# Tuning a nanobody against S-adenosylmethionine decarboxylase

The target is a bacterial S-adenosylmethionine decarboxylase proenzyme.

Target sequence: MNALGRQILVEFYHCNPRVLNDRDRIASAMGEAARLSGATVVEEVFHLFNPYGISGVVVIAESHLSIHTWPEYGYAAVDLFTCGEEILPEKAFEHLQKELGSESVSVMELKRGILEPKDKPLRHKPILPAEDTCGEAA

Starting nanobody: QVQLVESGGGLVQPGGSLRLSCAASRSDISFHDVGWYRQAPGKERESVASHSNQGDTNYADSVKGRFTISRDNAKNTVYLQMNSLKPEDTAVYYCTTYSLLKHERSWGQGTQVTVSS

Folding the sequences together gives this model.
């Protein structure tokens, strides 16, 4: 493999505006999308803005899945950065299209981490147990 | 794997029109680039029209201004409107899709278009 990973950018158009402003539904849809793709979820953060709109990220061992919504335009921007060859992006984005009620999408893909190692294939760094700083009492 | 089934081919006189349809199943074409190719007897398969996921269209010079590709993602269907048909347009027309997420191309079985008087 000549690149560390893929970054897939999907524009979701004509989404259901009520869904795009519902933090719990967005967080649930994003977490399920990550799971369906085969990713290992590490952490999730979702924020509902005033007066509307959501930004969120699902940190996965392979990198991330992120979203930003504009309910006023029926639009969501989602990106998946993944270094894992066993990740199935189609499972994530097909699920999100269904959950968001999007009638049309646009897809762009970038290869990331294009490097020329001389002696070995590129690989994603290993998944470690959740980082635990136990034993470092103040 | 997306399955593609073309329809709408047939025999038509020069100057006539046909509309080809391509019904997709087993996958949603929303994440696909789509297109039409054709193959005349004794010739290589050639691109006729393409419709990118982002809405960009491209046409072979020989059909520009006469053919129009479109899609309806809600119906999971691709269309080719063919106007001002010429004998040179006689070929088997194939619907094709390219999955932008899987990097896989799929083809239909083809539909015959014959333009003759």

Every structure and binding effect described here is a computational prediction, with no measurement behind it.

## CDR1 and CDR3 between helix and strand

Step 1 is S30I in the nanobody's CDR1 (numbering is sequential along each chain), and it is predicted to improve binding. Serine offers a hydrogen bond to the target's helix residue Q97. Isoleucine trades that for close contact with Q97 and the target's strand residues E103, S104 and V105. The added buried surface seems to outweigh this loss, along with that of the hydrogen bonds from the binder's N53 to target V107 and from its L101 to target R6. S30I becomes the running best.

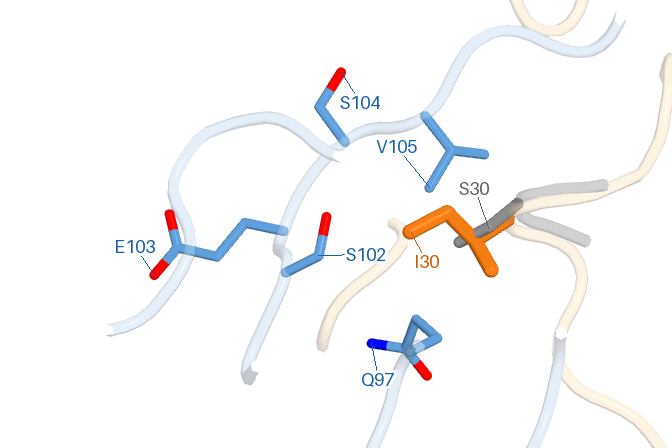
S30I beside target Q97 and S102 through V105, with the old side chain gray, the new one orange and target residues blue. The close-ups each come from a single predicted structure, whose polar contacts are dashed; the text counts only contacts that most of the models share.

For step 2, I30L + L101K, the predicted effect is strongly negative, and no reliable binding pose emerges. Leucine shifts the branch point at position 30, while lysine brings a charge to the CDR3 position that rests on the target's helix residues E90 and F93. Either could be responsible.

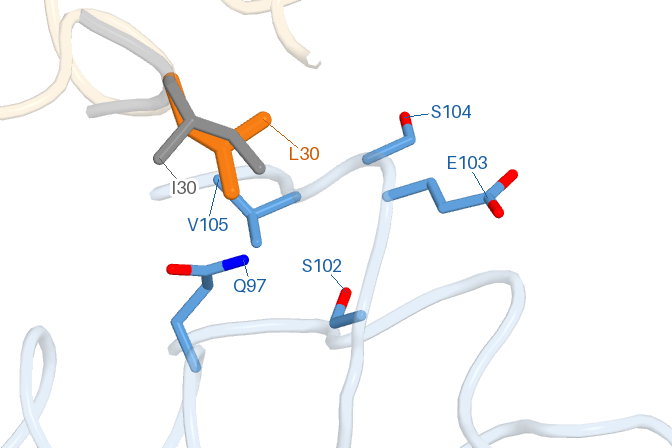
I30L laid onto the earlier design's pose, with target Q97 and S102 through V105.

Step 3 makes L101G alone and is predicted to impair binding severely. Glycine has no side chain to cover target E90 and F93, and the model cannot place the nanobody with any certainty. The leucine probably acts as a hydrophobic anchor, though glycine may also loosen the loop.

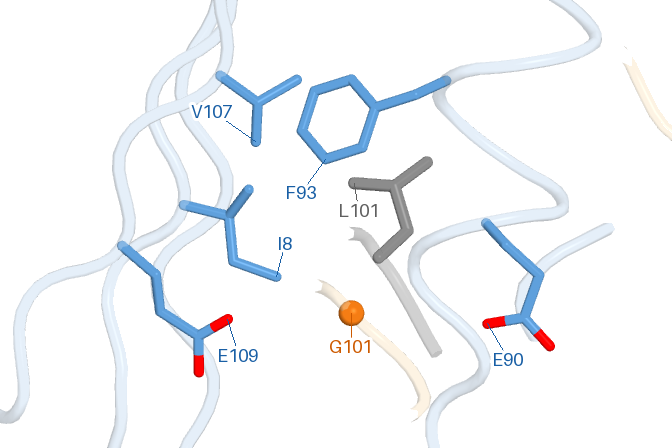
L101G laid onto the earlier design's pose, with target I8, E90, F93, V107 and E109.

In step 4, I30V + Q54L has a negative predicted effect. Valine, a carbon shorter than isoleucine, still meets target Q97, S104 and V105 but no longer reaches E103. In CDR2, leucine stays against target S106 without the hydrogen bond glutamine makes there. Each mutation gives something up, so the cost cannot be assigned to one.

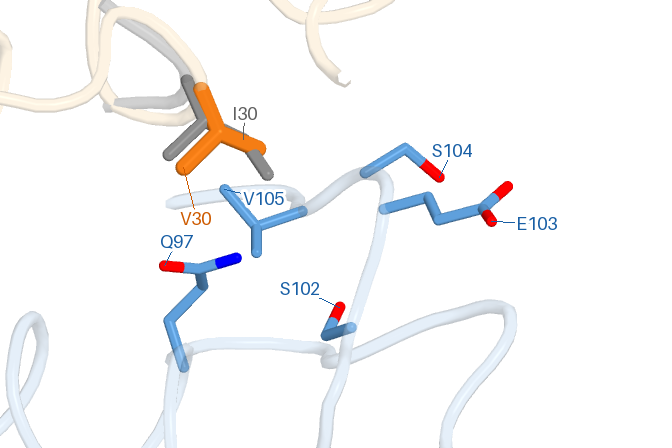
I30V with target Q97 and S102 through V105.

L100V + L101W, step 5, is predicted to impair binding. Valine keeps position 100's contact with target V107, and tryptophan extends beyond target E90 and F93 to I8 and P89. However, the binder's K102 leaves E90, and its N53 moves its hydrogen bond from the backbone of target V105 to that of V107. The shifts suggest a changed fit that the wider contact does not repay. The running best still carries only S30I.

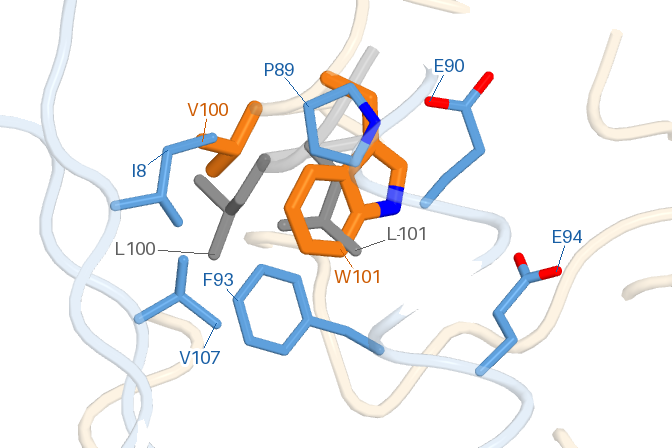
L100V + L101W with target I8, P89, E90, F93, E94 and V107.

## CDR2 against the target's strand

Step 6 brings N53Y, with a large negative predicted effect. The binder's small, polar asparagine forms a hydrogen bond with the backbone of target V105, whereas the tyrosine variant finds no convincing pose. A likely reason is that a ring needs more room than exists so close to the strand.

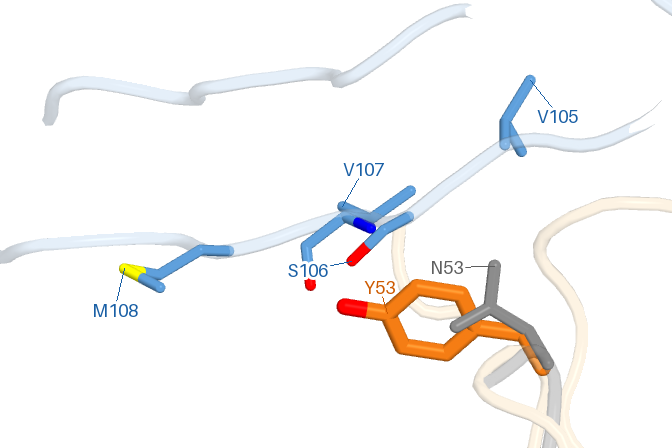
N53Y laid onto the earlier design's pose, with target V105, S106, V107 and M108.

## CDR1 along the helix and the hydrophobic patch

Step 7, D28N + I30S, leaves predicted binding about the same. The binder's D28 gives up a salt bridge to target K98, and the asparagine instead touches E94 and forms a hydrogen bond to Q97. The restored S30 also bonds to Q97. Elsewhere, the binder's S27 and L101 gain hydrogen bonds to target E94 and R6, respectively, while its F31 loses touch with target F12. The new polar contacts may offset the missing isoleucine, but the running best keeps D28 and I30.

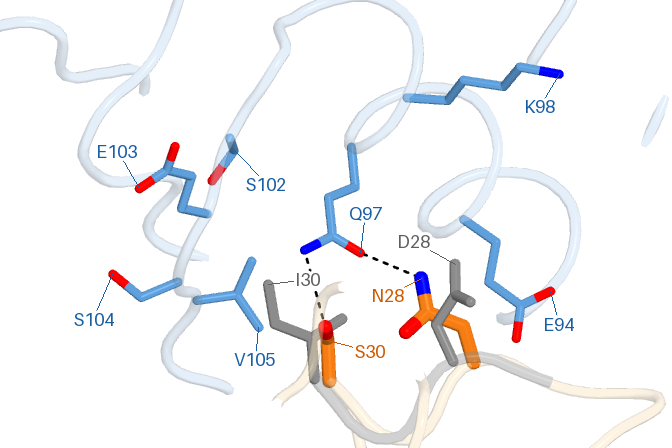
D28N + I30S with target E94, Q97, K98 and S102 through V105.

With F31W + L101F in step 8, the predicted effect is neutral. The binder's F31 sits in a largely hydrophobic patch made by target F12, F93, V105 and V107 and bordered by E94 and Q97. Tryptophan keeps all of these and adds V10. Phenylalanine at 101 adds target V107 to E90 and F93, while the binder's K102 slips off E90. Both larger side chains appear to fit, but with no net gain, and the pair is not kept.

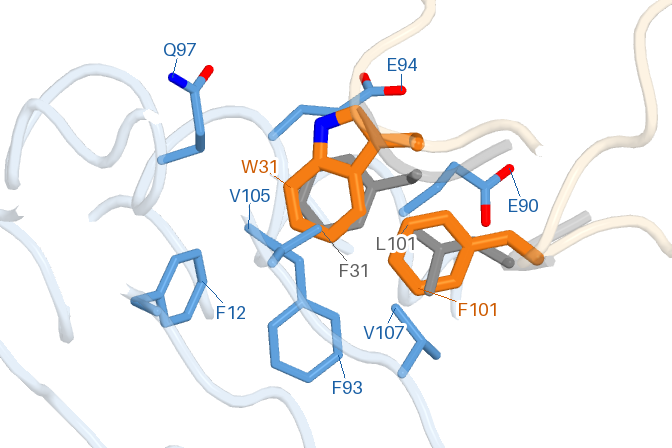
F31W + L101F with target F12, E90, F93, E94, Q97, V105 and V107.

Step 9, F31Y, is predicted to impair binding sharply. Adding just a hydroxyl to the ring leaves the complex without a dependable pose. Since the larger tryptophan fits, size alone is an unlikely explanation. More plausibly, the hydroxyl would point into the target's hydrophobic patch, shedding water without finding a hydrogen-bond partner.

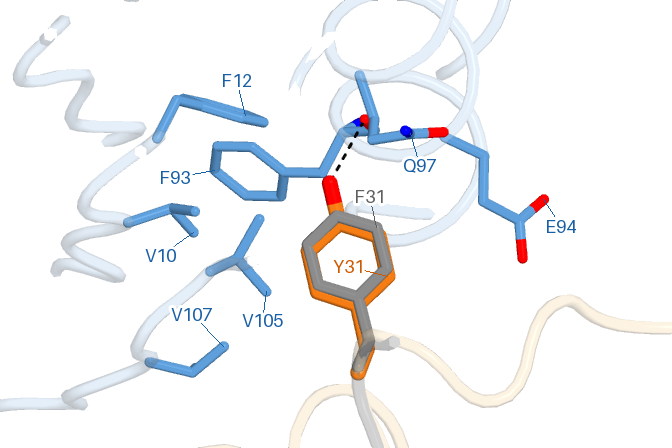
F31Y with target V10, F12, F93, E94, Q97, V105 and V107.

## The strand and its neighboring loops

N53Y + K102N is step 10, and its predicted effect is heavily negative. The binder loses the asparagine that bonds to target V105 and the lysine that lies against target E90, and no trustworthy pose results. N53Y does similar damage alone, so this says little about K102N.

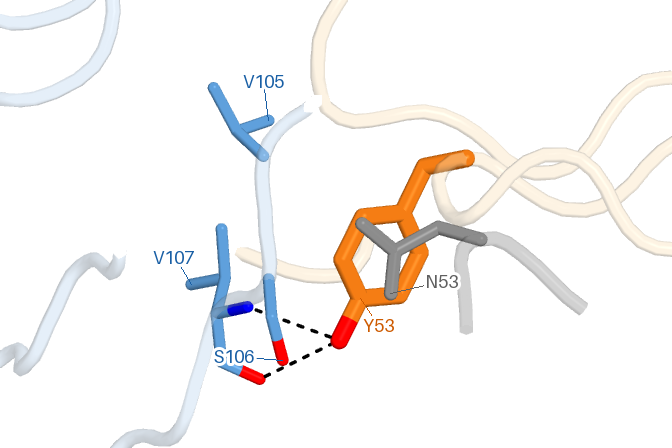
N53Y with target V105, S106 and V107.

Step 11 pairs F31L + L100F and is predicted to impair binding greatly. Leucine replaces the broad ring that covers the target's hydrophobic patch, while phenylalanine adds bulk where the binder's L100 meets target V107. An underfilled patch and a crowded strand are both plausible, but with the pose uncertain, neither can be singled out.

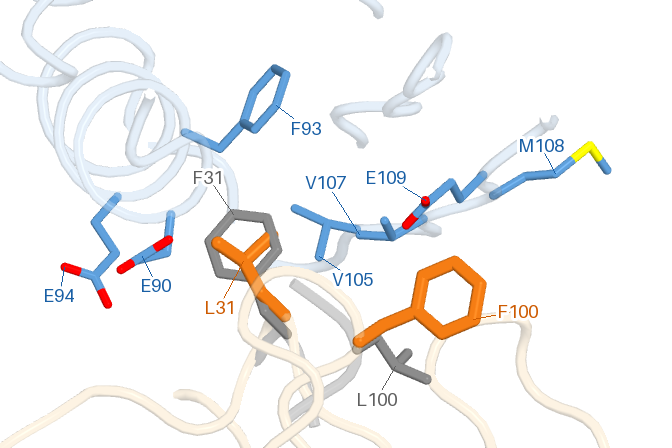
F31L + L100F with target E90, F93, E94, V105, V107, M108 and E109.

Step 12, F31W + S99D, is predicted to improve binding. Tryptophan again reaches target V10 while keeping the phenylalanine's contacts. Position 99 in CDR3 makes no lasting contact with the target as either serine or aspartate. Fuller filling of the patch is an attractive explanation, but F31W is never tested alone, and the aspartate could act indirectly through loop shape or charge. Both mutations join S30I in the running best.

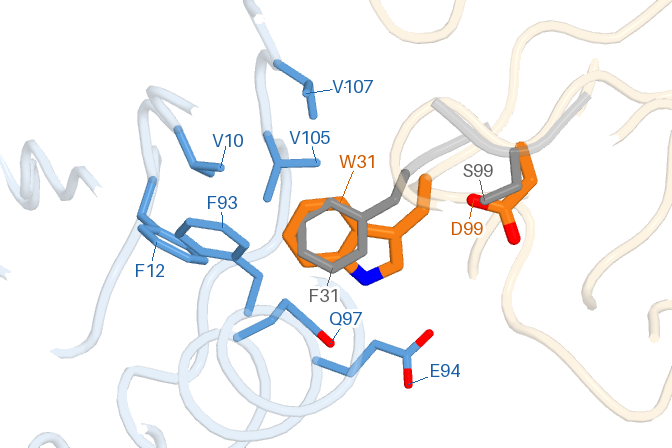
F31W + S99D with target V10, F12, F93, E94, Q97, V105 and V107.

For N53F in step 13, the predicted effect is strongly negative. The asparagine's hydrogen bond to the backbone of target V105 is removed, and the nanobody has no well-defined placement. Phenylalanine fares like tyrosine here, which points to the bulky ring as the problem, with or without a hydroxyl.

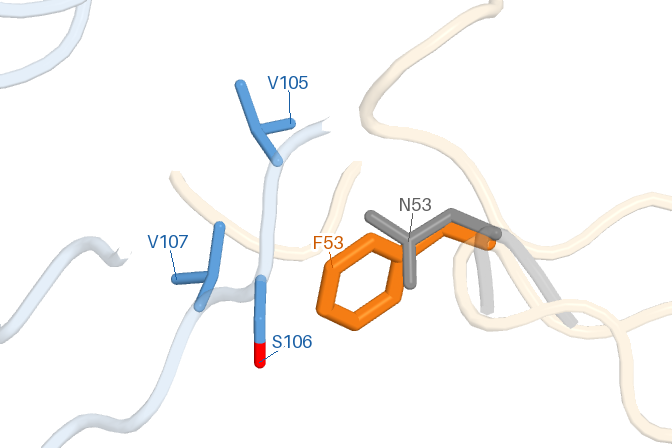
N53F laid onto the earlier design's pose, with target V105, S106 and V107.

Step 14 introduces Q54I + L100M, which is predicted to impair binding. In the running best, the binder's Q54 lies against target S106 and bonds to the backbone of V105. Isoleucine keeps only the S106 contact, while methionine meets target V107 as leucine does. As in step 4, a nonpolar residue at 54 accompanies a setback, hinting that the hydrogen bond matters, though both steps include another mutation.

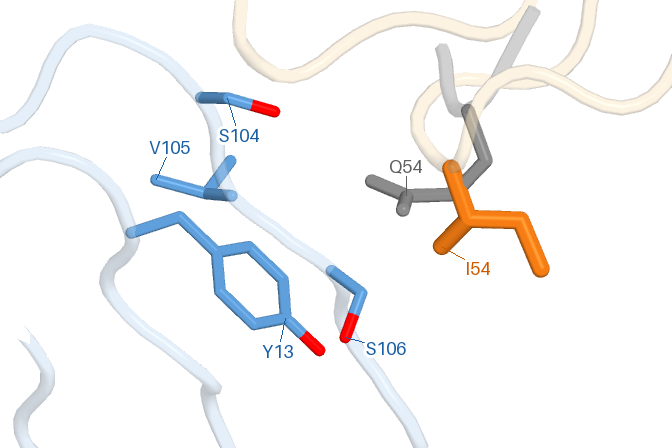
Q54I with target Y13, S104, V105 and S106.

In step 15, N53A + K102R has a positive predicted effect. Alanine gives up the hydrogen bond to target V105 and only grazes S104 and V105. Arginine keeps the lysine's contact with target E90 and adds a salt bridge to E94, a good match for this acidic face of the helix. The binder's framework residue N73 also gains a hydrogen bond to the backbone of target E103.

The credit cannot be divided, but the asparagine's bond is evidently dispensable in this setting, supporting crowding as the trouble with rings at 53. Both mutations enter the running best.

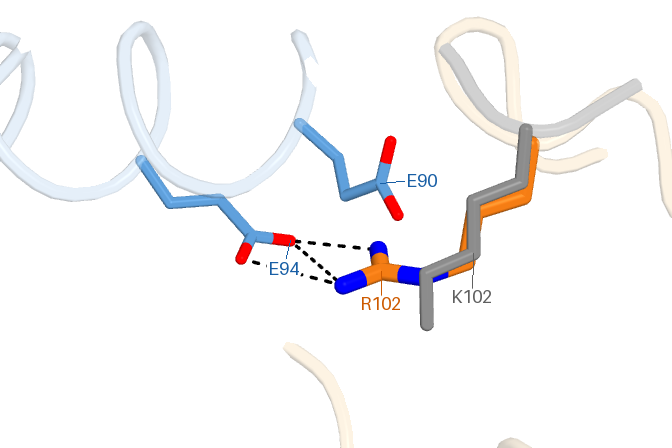
K102R with target E90 and E94.

## The borders of the hydrophobic patch

Step 16 is I30A, predicted to impair binding substantially. Where isoleucine spans target Q97, E103, S104 and V105, alanine only brushes Q97 and V105. It offers neither isoleucine's bulk nor serine's hydrogen bond, which probably leaves this part of the interface with little holding it together.

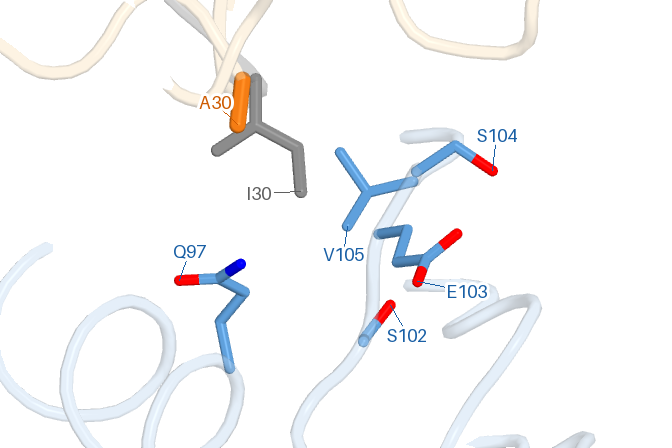
I30A with target Q97 and S102 through V105.

The predicted effect of step 17, I30L + L101H, is severely negative, and no credible pose is found. Histidine puts a polar ring where the binder's L101 now covers target E90, F93 and V107, and leucine reshapes the contact at position 30. As in step 2, I30L comes with a more polar residue at 101, so their separate effects remain unknown.

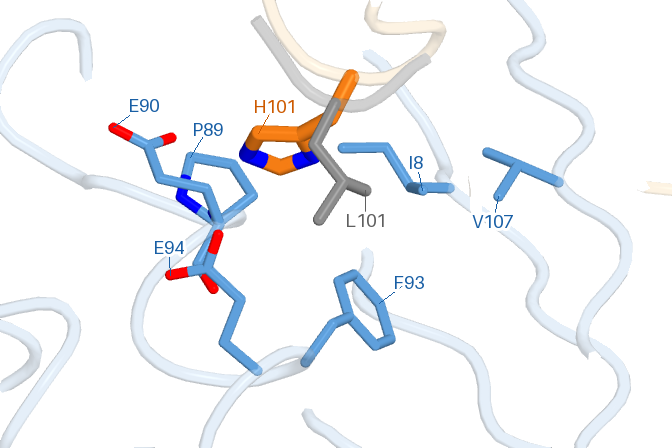
L101H laid onto the earlier design's pose, with target I8, P89, E90, F93, E94 and V107.

Step 18, H103D in CDR3, is predicted to impair binding by a wide margin. Histidine forms a hydrogen bond with target E109, while aspartate forms a salt bridge with target K111 instead. The backbones of the binder's L100 and L101 gain hydrogen bonds to target R6, but its I30 loses target Q97 and E103, and its Q54 no longer rests on S106. Repulsion from E109 and attraction to K111 may shift the nanobody, buying polar contacts at the expense of fit elsewhere.

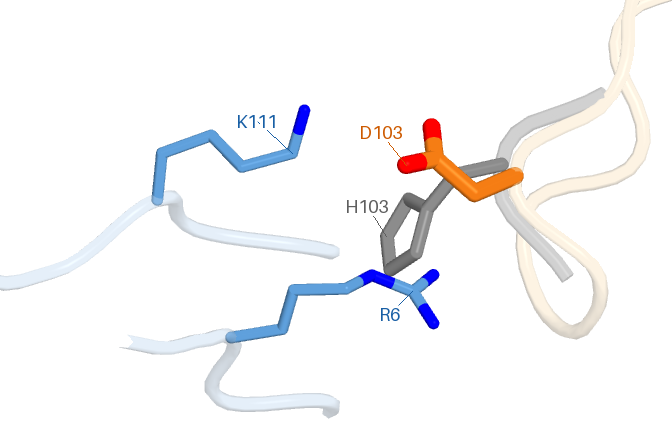
H103D with target R6 and K111, the old binder laid onto the new pose.

## The whole interface

The best design overall comes from step 15 and carries S30I + F31W + N53A + S99D + K102R. It is predicted to bind far better than the starting nanobody, and its interface is modelled with confidence.

Final nanobody: QVQLVESGGGLVQPGGSLRLSCAASRSDIIWHDVGWYRQAPGKERESVASHSAQGDTNYADSVKGRFTISRDNAKNTVYLQMNSLKPEDTAVYYCTTYDLLRHERSWGQGTQVTVSS

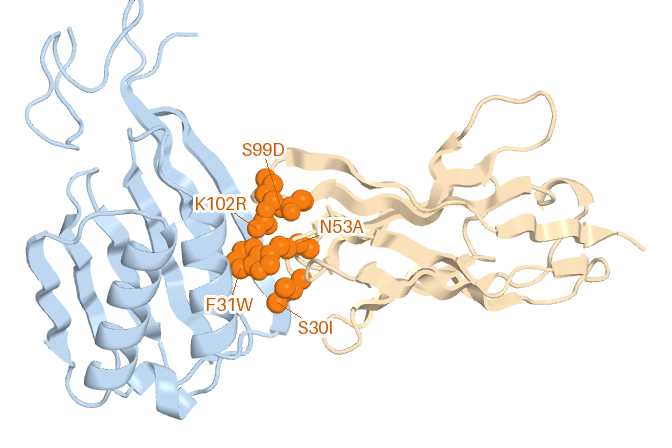
The final complex, with the target pale blue, the binder pale orange and side chains that differ from the start as orange spheres.

The predictions favor a binder that covers the hydrophobic surface between the target's helix and strands. Binder position 31 suits a large aromatic side chain, tryptophan or phenylalanine, against target F12, F93, V105 and V107. Isoleucine at 30 links target Q97 to the strand, and leucines at 100 and 101 cover target V107 and F93.

Around that center, the favored design matches polar groups to their surroundings. Its R102 faces target E90 and E94, its H103 bonds to E109, and its Q54 bonds to S106. Position 53 stays small, as alanine or asparagine. The support for R102, A53 and Q54 comes from paired mutations, so it is less direct.

The clearest things to avoid, by these predictions, are aromatic rings at binder position 53, tyrosine at 31, alanine at 30, glycine at 101 and aspartate at 103. A new salt bridge or a wider contact appears worthwhile only when the rest of the interface keeps its fit.